The starting design is a nanobody modelled against a plasmid stabilization protein from Spirosomataceae, where it sits on a mostly helical face. Every structure and binding outcome here comes from computation, and none has been measured.

Target sequence: MKVEFDESFEKSIKKLKDPKIKAKLIDLIELLEEVNTVQTIPNIKKMQGFQSFYRIRMGDYRVGFELTDPTTILLIMVAHRKEIYRYFP

Starting nanobody: QVQLVESGGGLVQAGGSLRLSCGASGTILDFFYIGWYRQASGKQRELVASIIDEGGDRYADSVKGRFTISRDNAKNTVYLQMNSLKPEDTAVYYCKAFLSFSSRWRLYWGQGTQVTVSS

Numbering runs sequentially along each chain, without an antibody scheme, and residues belong to the nanobody unless marked as the target's. Phe32, Tyr33 and Phe98 cover a hydrophobic patch around target Ile13 and Ile26. Ile52 and Asp53 meet target Lys22, Tyr37 and Lys96 engage target Glu30, and Trp105 lies against target Glu10 and Ile13. Each trial modifies the template, the best design so far, and is compared with it.

## Trial 1: E54G/W105Y

Glu54 in CDR2 only grazes target Lys17 and Lys22, while Trp105 in CDR3 rests on target Glu10 and Ile13. What happens when they become glycine and tyrosine?

Predicted affinity rises, and this becomes the template. Tyr105 keeps the packing and adds a backbone hydrogen bond to target Glu10. Asp53 gains a salt bridge to target Lys22, and Arg104 bonds to the backbone of target Phe5. These polar links may explain the gain, though neither substitution is isolated.

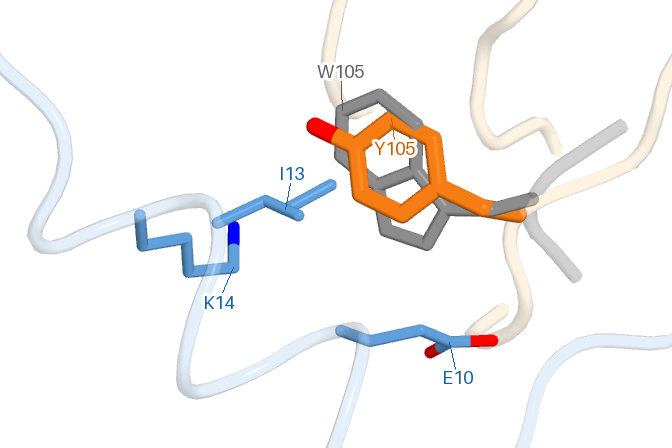
W105Y beside target Glu10, Ile13 and Lys14, with the old side chain gray, the new one orange and target residues blue. These views use one predicted model apiece and draw its polar contacts as dashes; the text counts only contacts that most of the models share.

## Trial 2: I28G/S103H

Ile28 makes no lasting target contact, and Ser103 just brushes target Glu10. Do glycine and histidine make a difference?

The calculation favors the pair, which is carried forward. His103 lightly touches target Glu10 and Lys14. Ser100 gains a hydrogen bond to target Glu10, which loses its salt bridge with Arg104 and its bond with Tyr105, while Phe98 reaches target Ile29. This mixed exchange does not clearly explain the gain.

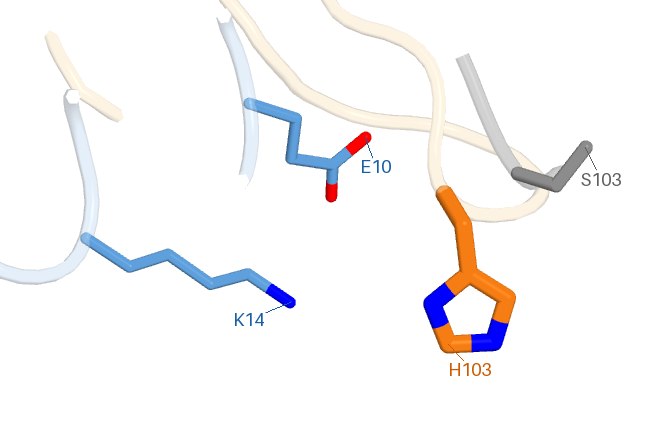
S103H near target Glu10 and Lys14.

## Trial 3: F32Q/D53W

Phe32 lies against target Ile13, Lys22 and Ile26, and Asp53 holds that lysine by a salt bridge and a backbone hydrogen bond. How do glutamine and tryptophan fare?

Predicted affinity falls steeply, and no reliable pose emerges. Lost hydrophobic packing and lost charge pairing could both contribute.

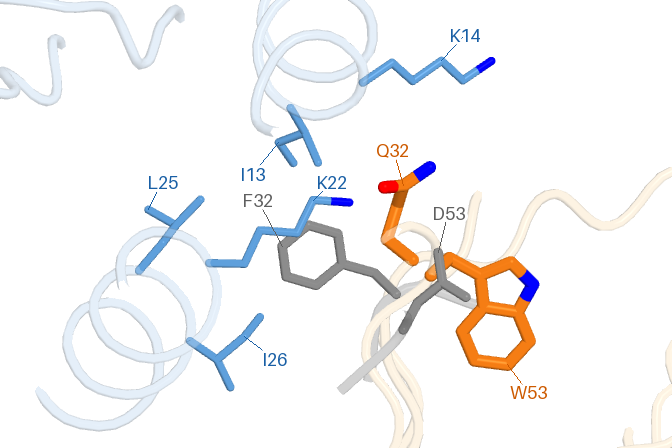
F32Q/D53W with target Ile13, Lys22, Leu25 and Ile26.

## Trial 4: D53I/Y105R

What if Asp53, paired with target Lys22, becomes isoleucine, while Tyr105, on target Glu10 and Ile13, becomes arginine?

The calculation strongly disfavors this, and the nanobody shifts. Ile53 hardly reaches target Lys22, Arg105 meets target Phe5 through packing and a backbone hydrogen bond, and Phe98 leaves target Ile13. The acid and the ring probably help to position the loops.

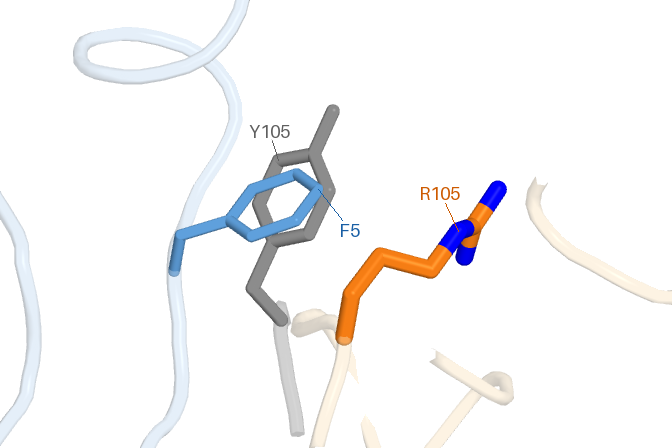
Y105R near target Phe5, with the old binder laid onto the new pose.

## Trial 5: F32V/Y33R

Phe32 and Tyr33 both contact target Ile26, with Phe32 extending to target Ile13 and Lys22. Can valine and arginine take their places?

Predicted affinity falls sharply, leaving no dependable pose. Valine may be too short to span the patch, and arginine brings charge to a nonpolar contact.

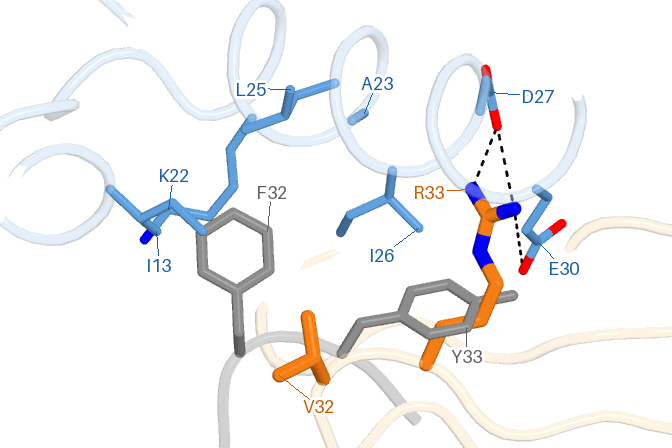
F32V/Y33R with target Ile13, Lys22, Ile26, Asp27 and Glu30.

## Trial 6: G55S/H103G

Gly55 skims target Pro19, and His103 skims target Glu10 and Lys14. What comes of giving the first a serine side chain and reducing the second to glycine?

The result is a large fall in predicted affinity. Ser55 settles against target Pro19, and Tyr105 replaces Ser100 as a hydrogen-bond partner of target Glu10. Such small changes hardly explain the loss, although moving glycines may alter the shapes the loops prefer.

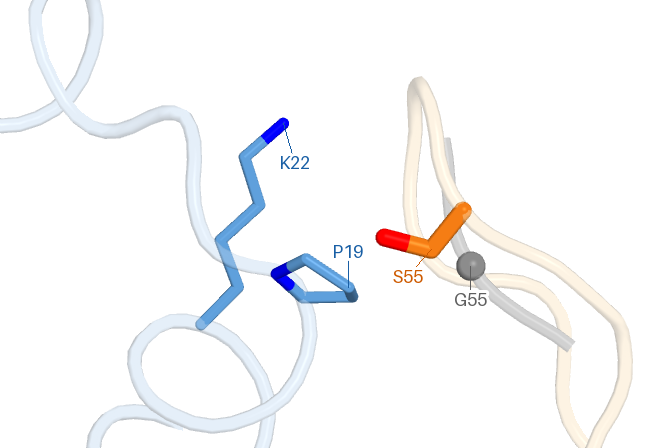
G55S beside target Pro19 and Lys22.

## Trial 7: F32H/G55Q

How does histidine serve in place of Phe32, on target Ile13, Lys22 and Ile26, when glutamine also replaces Gly55 near target Pro19?

The pair is heavily disfavored by the calculation, and its placement is uncertain. Histidine keeps a ring but may be too polar, and position 55 may need glycine's backbone freedom.

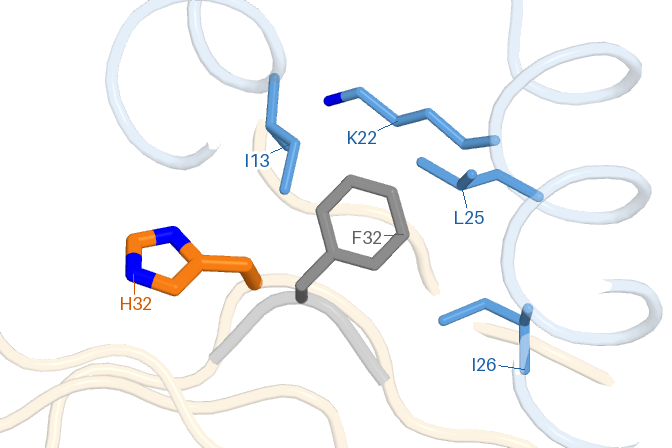
F32H among target Ile13, Lys22, Leu25 and Ile26.

## Trial 8: Y33K/F98R

Tyr33 touches target Ile26, and Phe98 covers target Phe5, Ile13, Ile26 and Ile29. What do lysine and arginine do here?

Predicted affinity falls far, with no trustworthy pose. Burying two positive charges against nonpolar side chains is probably costly, since both must shed water.

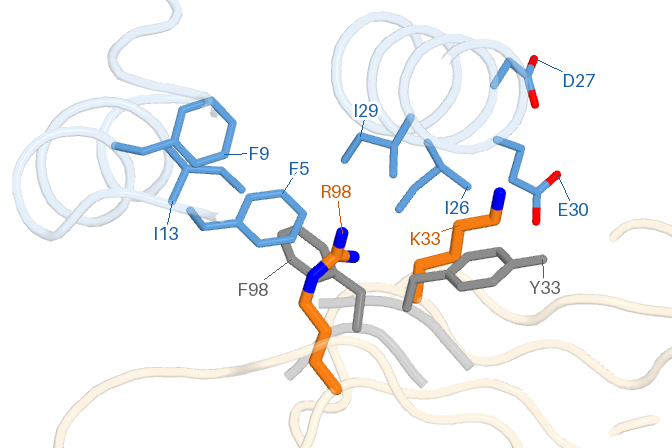
Y33K/F98R laid onto the earlier design's pose, near target Phe5, Ile13, Ile26 and Ile29.

## Trial 9: I52L/Y105F

Ile52 rests on target Lys22 and Ala23, and Tyr105 on target Glu10 and Ile13. Does it matter if one moves its branch point and the other loses its hydroxyl?

Predicted affinity falls. Leu52 keeps the same partners and Phe105 adds target Phe5 and Lys14, but Asp53 loses its salt bridge to target Lys22. That loss may outweigh the extra packing.

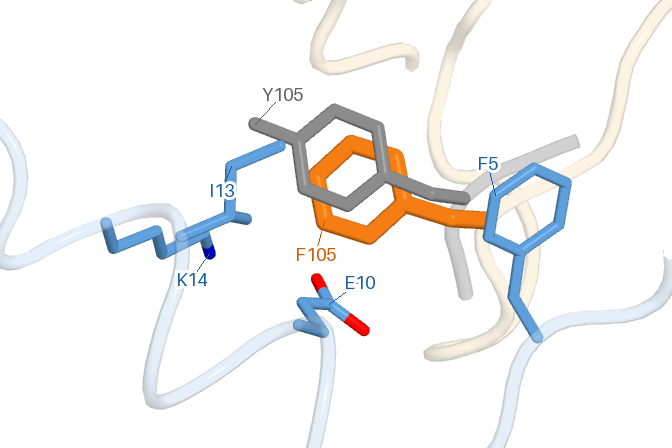
Y105F with target Phe5, Glu10, Ile13 and Lys14.

## Trial 10: F32E/R104N

Phe32 covers target Ile13, Lys22 and Ile26, while Arg104 lies on target Glu7 and hydrogen-bonds with target Phe5 and Glu10. What follows from glutamate and asparagine?

The calculation strongly disfavors them and cannot place the nanobody reliably. A carboxylate on the hydrophobic patch is a likely cause, though Asn104 may contribute.

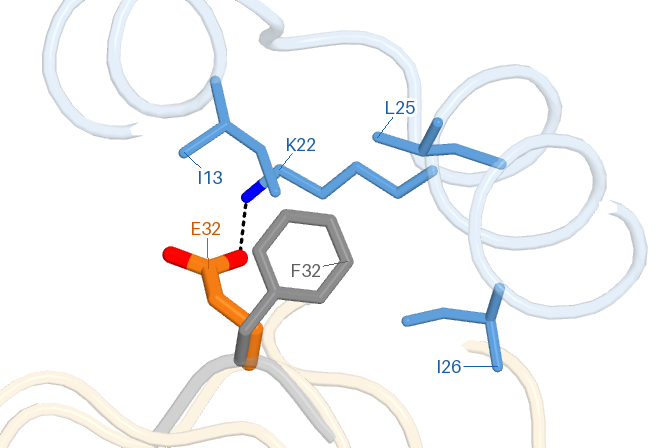
F32E facing target Ile13, Lys22, Leu25 and Ile26.

## Trial 11: F32Q/R104Y

Suppose Phe32 on that patch becomes neutral glutamine, and Arg104, beside target Glu7, becomes tyrosine. Does the answer change?

Again predicted affinity falls steeply, without a convincing pose. Every replacement of Phe32 so far shares this result, suggesting that its large nonpolar ring matters, although each comes with a second substitution.

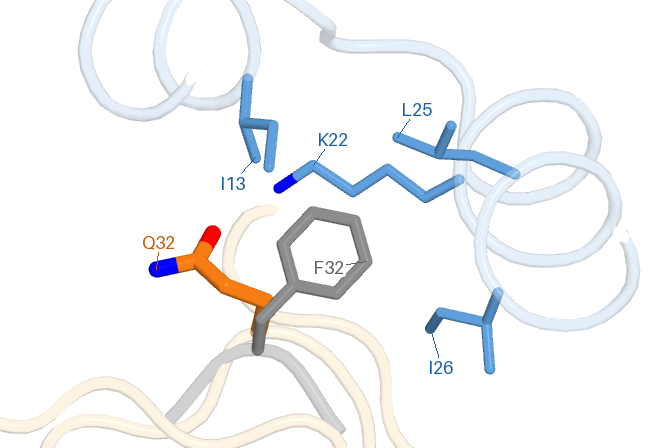
F32Q facing target Ile13, Lys22, Leu25 and Ile26.

## Trial 12: G54N/F98Q

Gly54 grazes target Pro19, and Phe98 sits among target Phe5, Ile13, Ile26 and Ile29. How are two uncharged amides received?

They are strongly disfavored by the calculation. Asn54 just reaches target Lys22, Gln98 finds no stable partner, and the nanobody moves, taking Phe32 off target Lys22 and Ile26. Position 98 seems to need a nonpolar side chain.

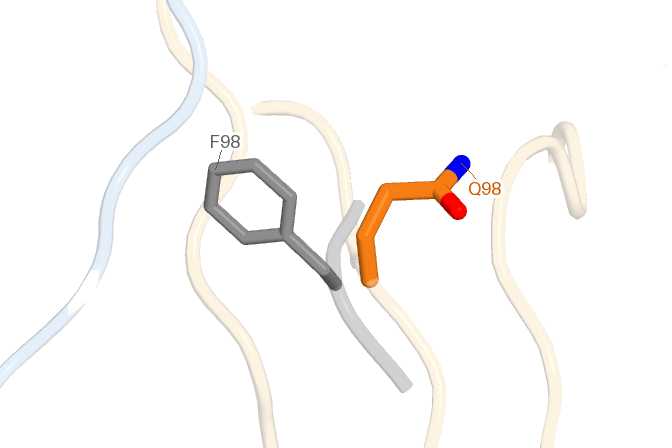
F98Q with the old binder laid onto the new pose and no target residue close enough to draw.

## Trial 13: I52L/K96H

Ile52 contacts target Lys22 and Ala23, and Lys96 forms salt bridges with target Glu30 and Glu33. What do leucine and histidine bring?

Predicted affinity falls by a wide margin. Leu52 retains its partners, but His96 offers only packing and a hydrogen bond to target Glu30, and Ser100 releases target Glu10. Shorter and mostly neutral, histidine probably cannot replace lysine's charge pairing.

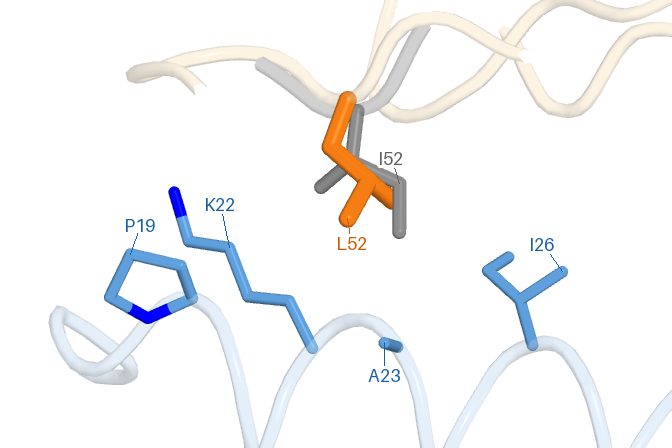
I52L beside target Pro19, Lys22, Ala23 and Ile26.

## Trial 14: H103G/R104I

His103 brushes target Glu10 and Lys14, and Arg104 engages target Phe5, Glu7 and Glu10. Where do glycine and isoleucine leave the design?

The calculation disfavors it. Gly103 scarcely touches target Glu10, and Ile104 keeps only the backbone hydrogen bond to that residue. The loss is milder than with G55S/H103G, hinting that Ser55 carries a cost of its own.

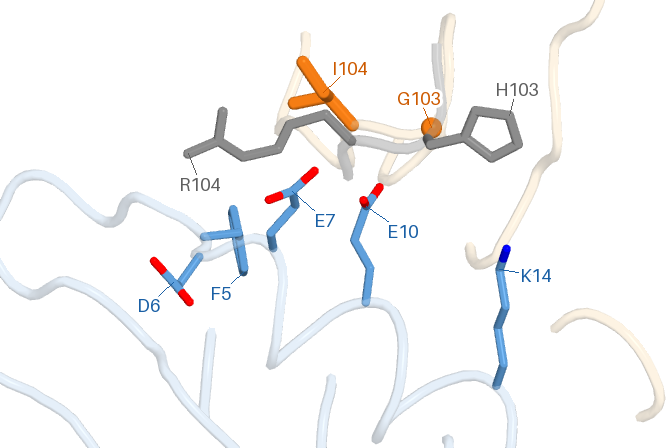
H103G/R104I near target Phe5, Glu7, Glu10 and Lys14.

## Trial 15: I52E/K96H

What if Ile52, against target Lys22 and Ala23, becomes glutamate, while histidine replaces Lys96 opposite target Glu30 and Glu33?

Predicted affinity falls sharply. Glu52 contacts target Pro19 and forms a salt bridge with target Lys22, but Asp53 loses its backbone bond to that lysine. His96 again meets target Glu30 without either salt bridge, and the new charge pair apparently cannot compensate.

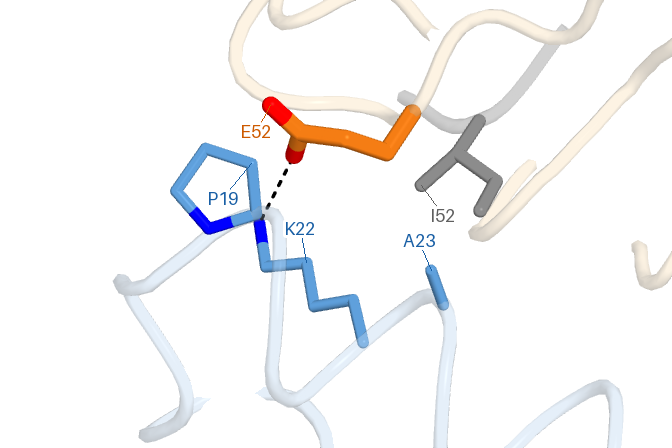
I52E beside target Pro19, Lys22 and Ala23.

## Trial 16: F98L/R104L

Phe98 spans target Phe5, Ile13, Ile26 and Ile29, and Arg104 meets target Phe5, Glu7 and Glu10. How does leucine do at both positions?

Predicted affinity rises, making this the new template. Leu98 keeps only target Phe5, and Leu104 only target Glu7. Elsewhere Phe32 gains target Leu25, Ile52 gains target Ile26 and His103 hydrogen-bonds to target Glu10, although Asp53 loses its salt bridge. A smaller residue that stays hydrophobic at 98 may let its neighbors settle closer, but the gain belongs to the pair.

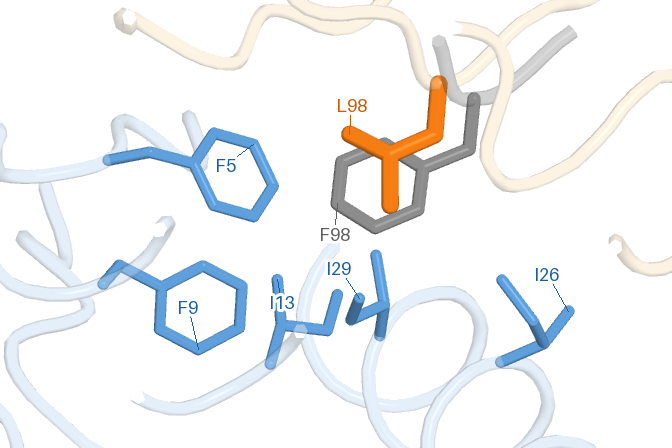
F98L with target Phe5, Phe9, Ile13, Ile26 and Ile29.

## Trial 17: K96F/Y105E

Lys96 pairs with target Glu30 and Glu33, while Tyr105 now lies on target Phe5, Glu10 and Ile13. What happens with phenylalanine and glutamate?

The calculation heavily disfavors the variant and finds no reliable pose. Phenylalanine cannot form salt bridges, and Glu105 probably repels target Glu10.

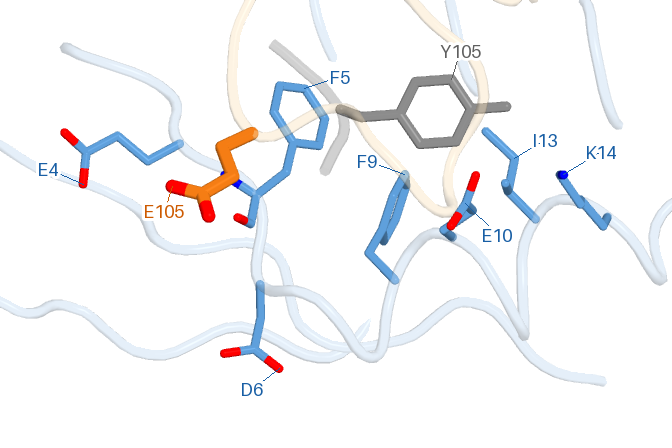
Y105E laid onto the earlier design's pose, near target Phe5, Glu10 and Ile13.

## Trial 18: D30N/I34M

Asp30 forms a salt bridge with target Lys14 but sits near the like-charged target Glu10, and Ile34 has no persistent target contact. Which way do asparagine and methionine tip the balance?

Predicted affinity is essentially unchanged, so the template stays. Asn30 grazes target Glu10, and Met34 remains out of contact. Removing an attraction and a repulsion together may roughly cancel.

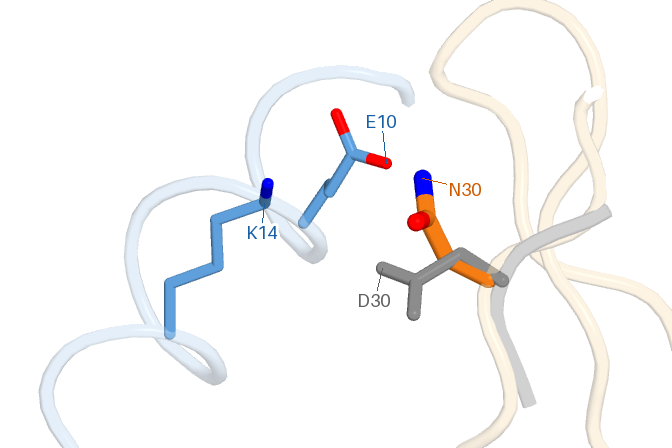
D30N near target Glu10 and Lys14.

## Trial 19: G55S/H103G

Gly55 still skims target Pro19, but His103 now lies against target Glu10 and hydrogen-bonds to it. How do serine and glycine fare on this template?

Once more, predicted affinity falls steeply. Both new residues make only glancing contacts, Asp30 loses its salt bridge, and Asp53 regains its own. The missing histidine bond may contribute, but this pair is also disfavored before that bond exists, so loop shape may matter too.

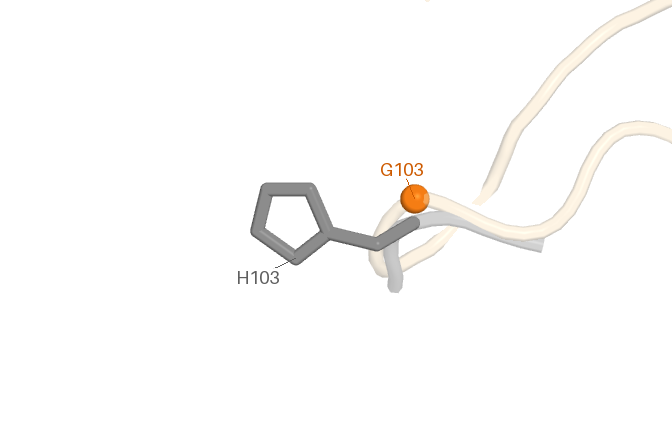
H103G with the old binder laid onto the new pose and no target residue near enough to draw.

## What the target wants

The best design comes from trial 16 and carries I28G/E54G/F98L/S103H/R104L/W105Y. Its predicted affinity is far above that of the start, and its interface is modelled with confidence.

Final nanobody: QVQLVESGGGLVQAGGSLRLSCGASGTGLDFFYIGWYRQASGKQRELVASIIDGGGDRYADSVKGRFTISRDNAKNTVYLQMNSLKPEDTAVYYCKALLSFSHLYRLYWGQGTQVTVSS

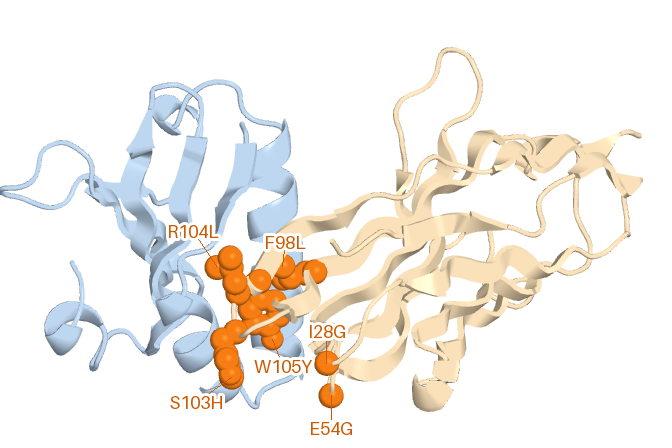
The whole final complex, with the target pale blue, the binder pale orange and side chains that differ from the start as orange spheres.

Because substitutions come in pairs, each position's preference is an inference. The predictions favor a nonpolar center: Phe32 over target Ile13, Lys22, Leu25 and Ile26, supported by Tyr33 and Ile52, with a hydrophobic residue such as leucine at 98 and tyrosine at 105 against target Phe5. Around it they favor polar partners: Lys96 for target Glu30 and Glu33, Asp53 for target Lys22, and Ser100 and His103 for target Glu10. Tyr37 and Arg58 meet target Glu30 and Asp27 respectively, but are never varied.

Position 104 accepts leucine, and positions 30 and 34 show some latitude. The predictions argue against small or polar residues at 32, polar or charged ones at 98, charges at 33 or 105, and giving up Lys96 or Gly55. Added contacts alone do not ensure higher predicted affinity.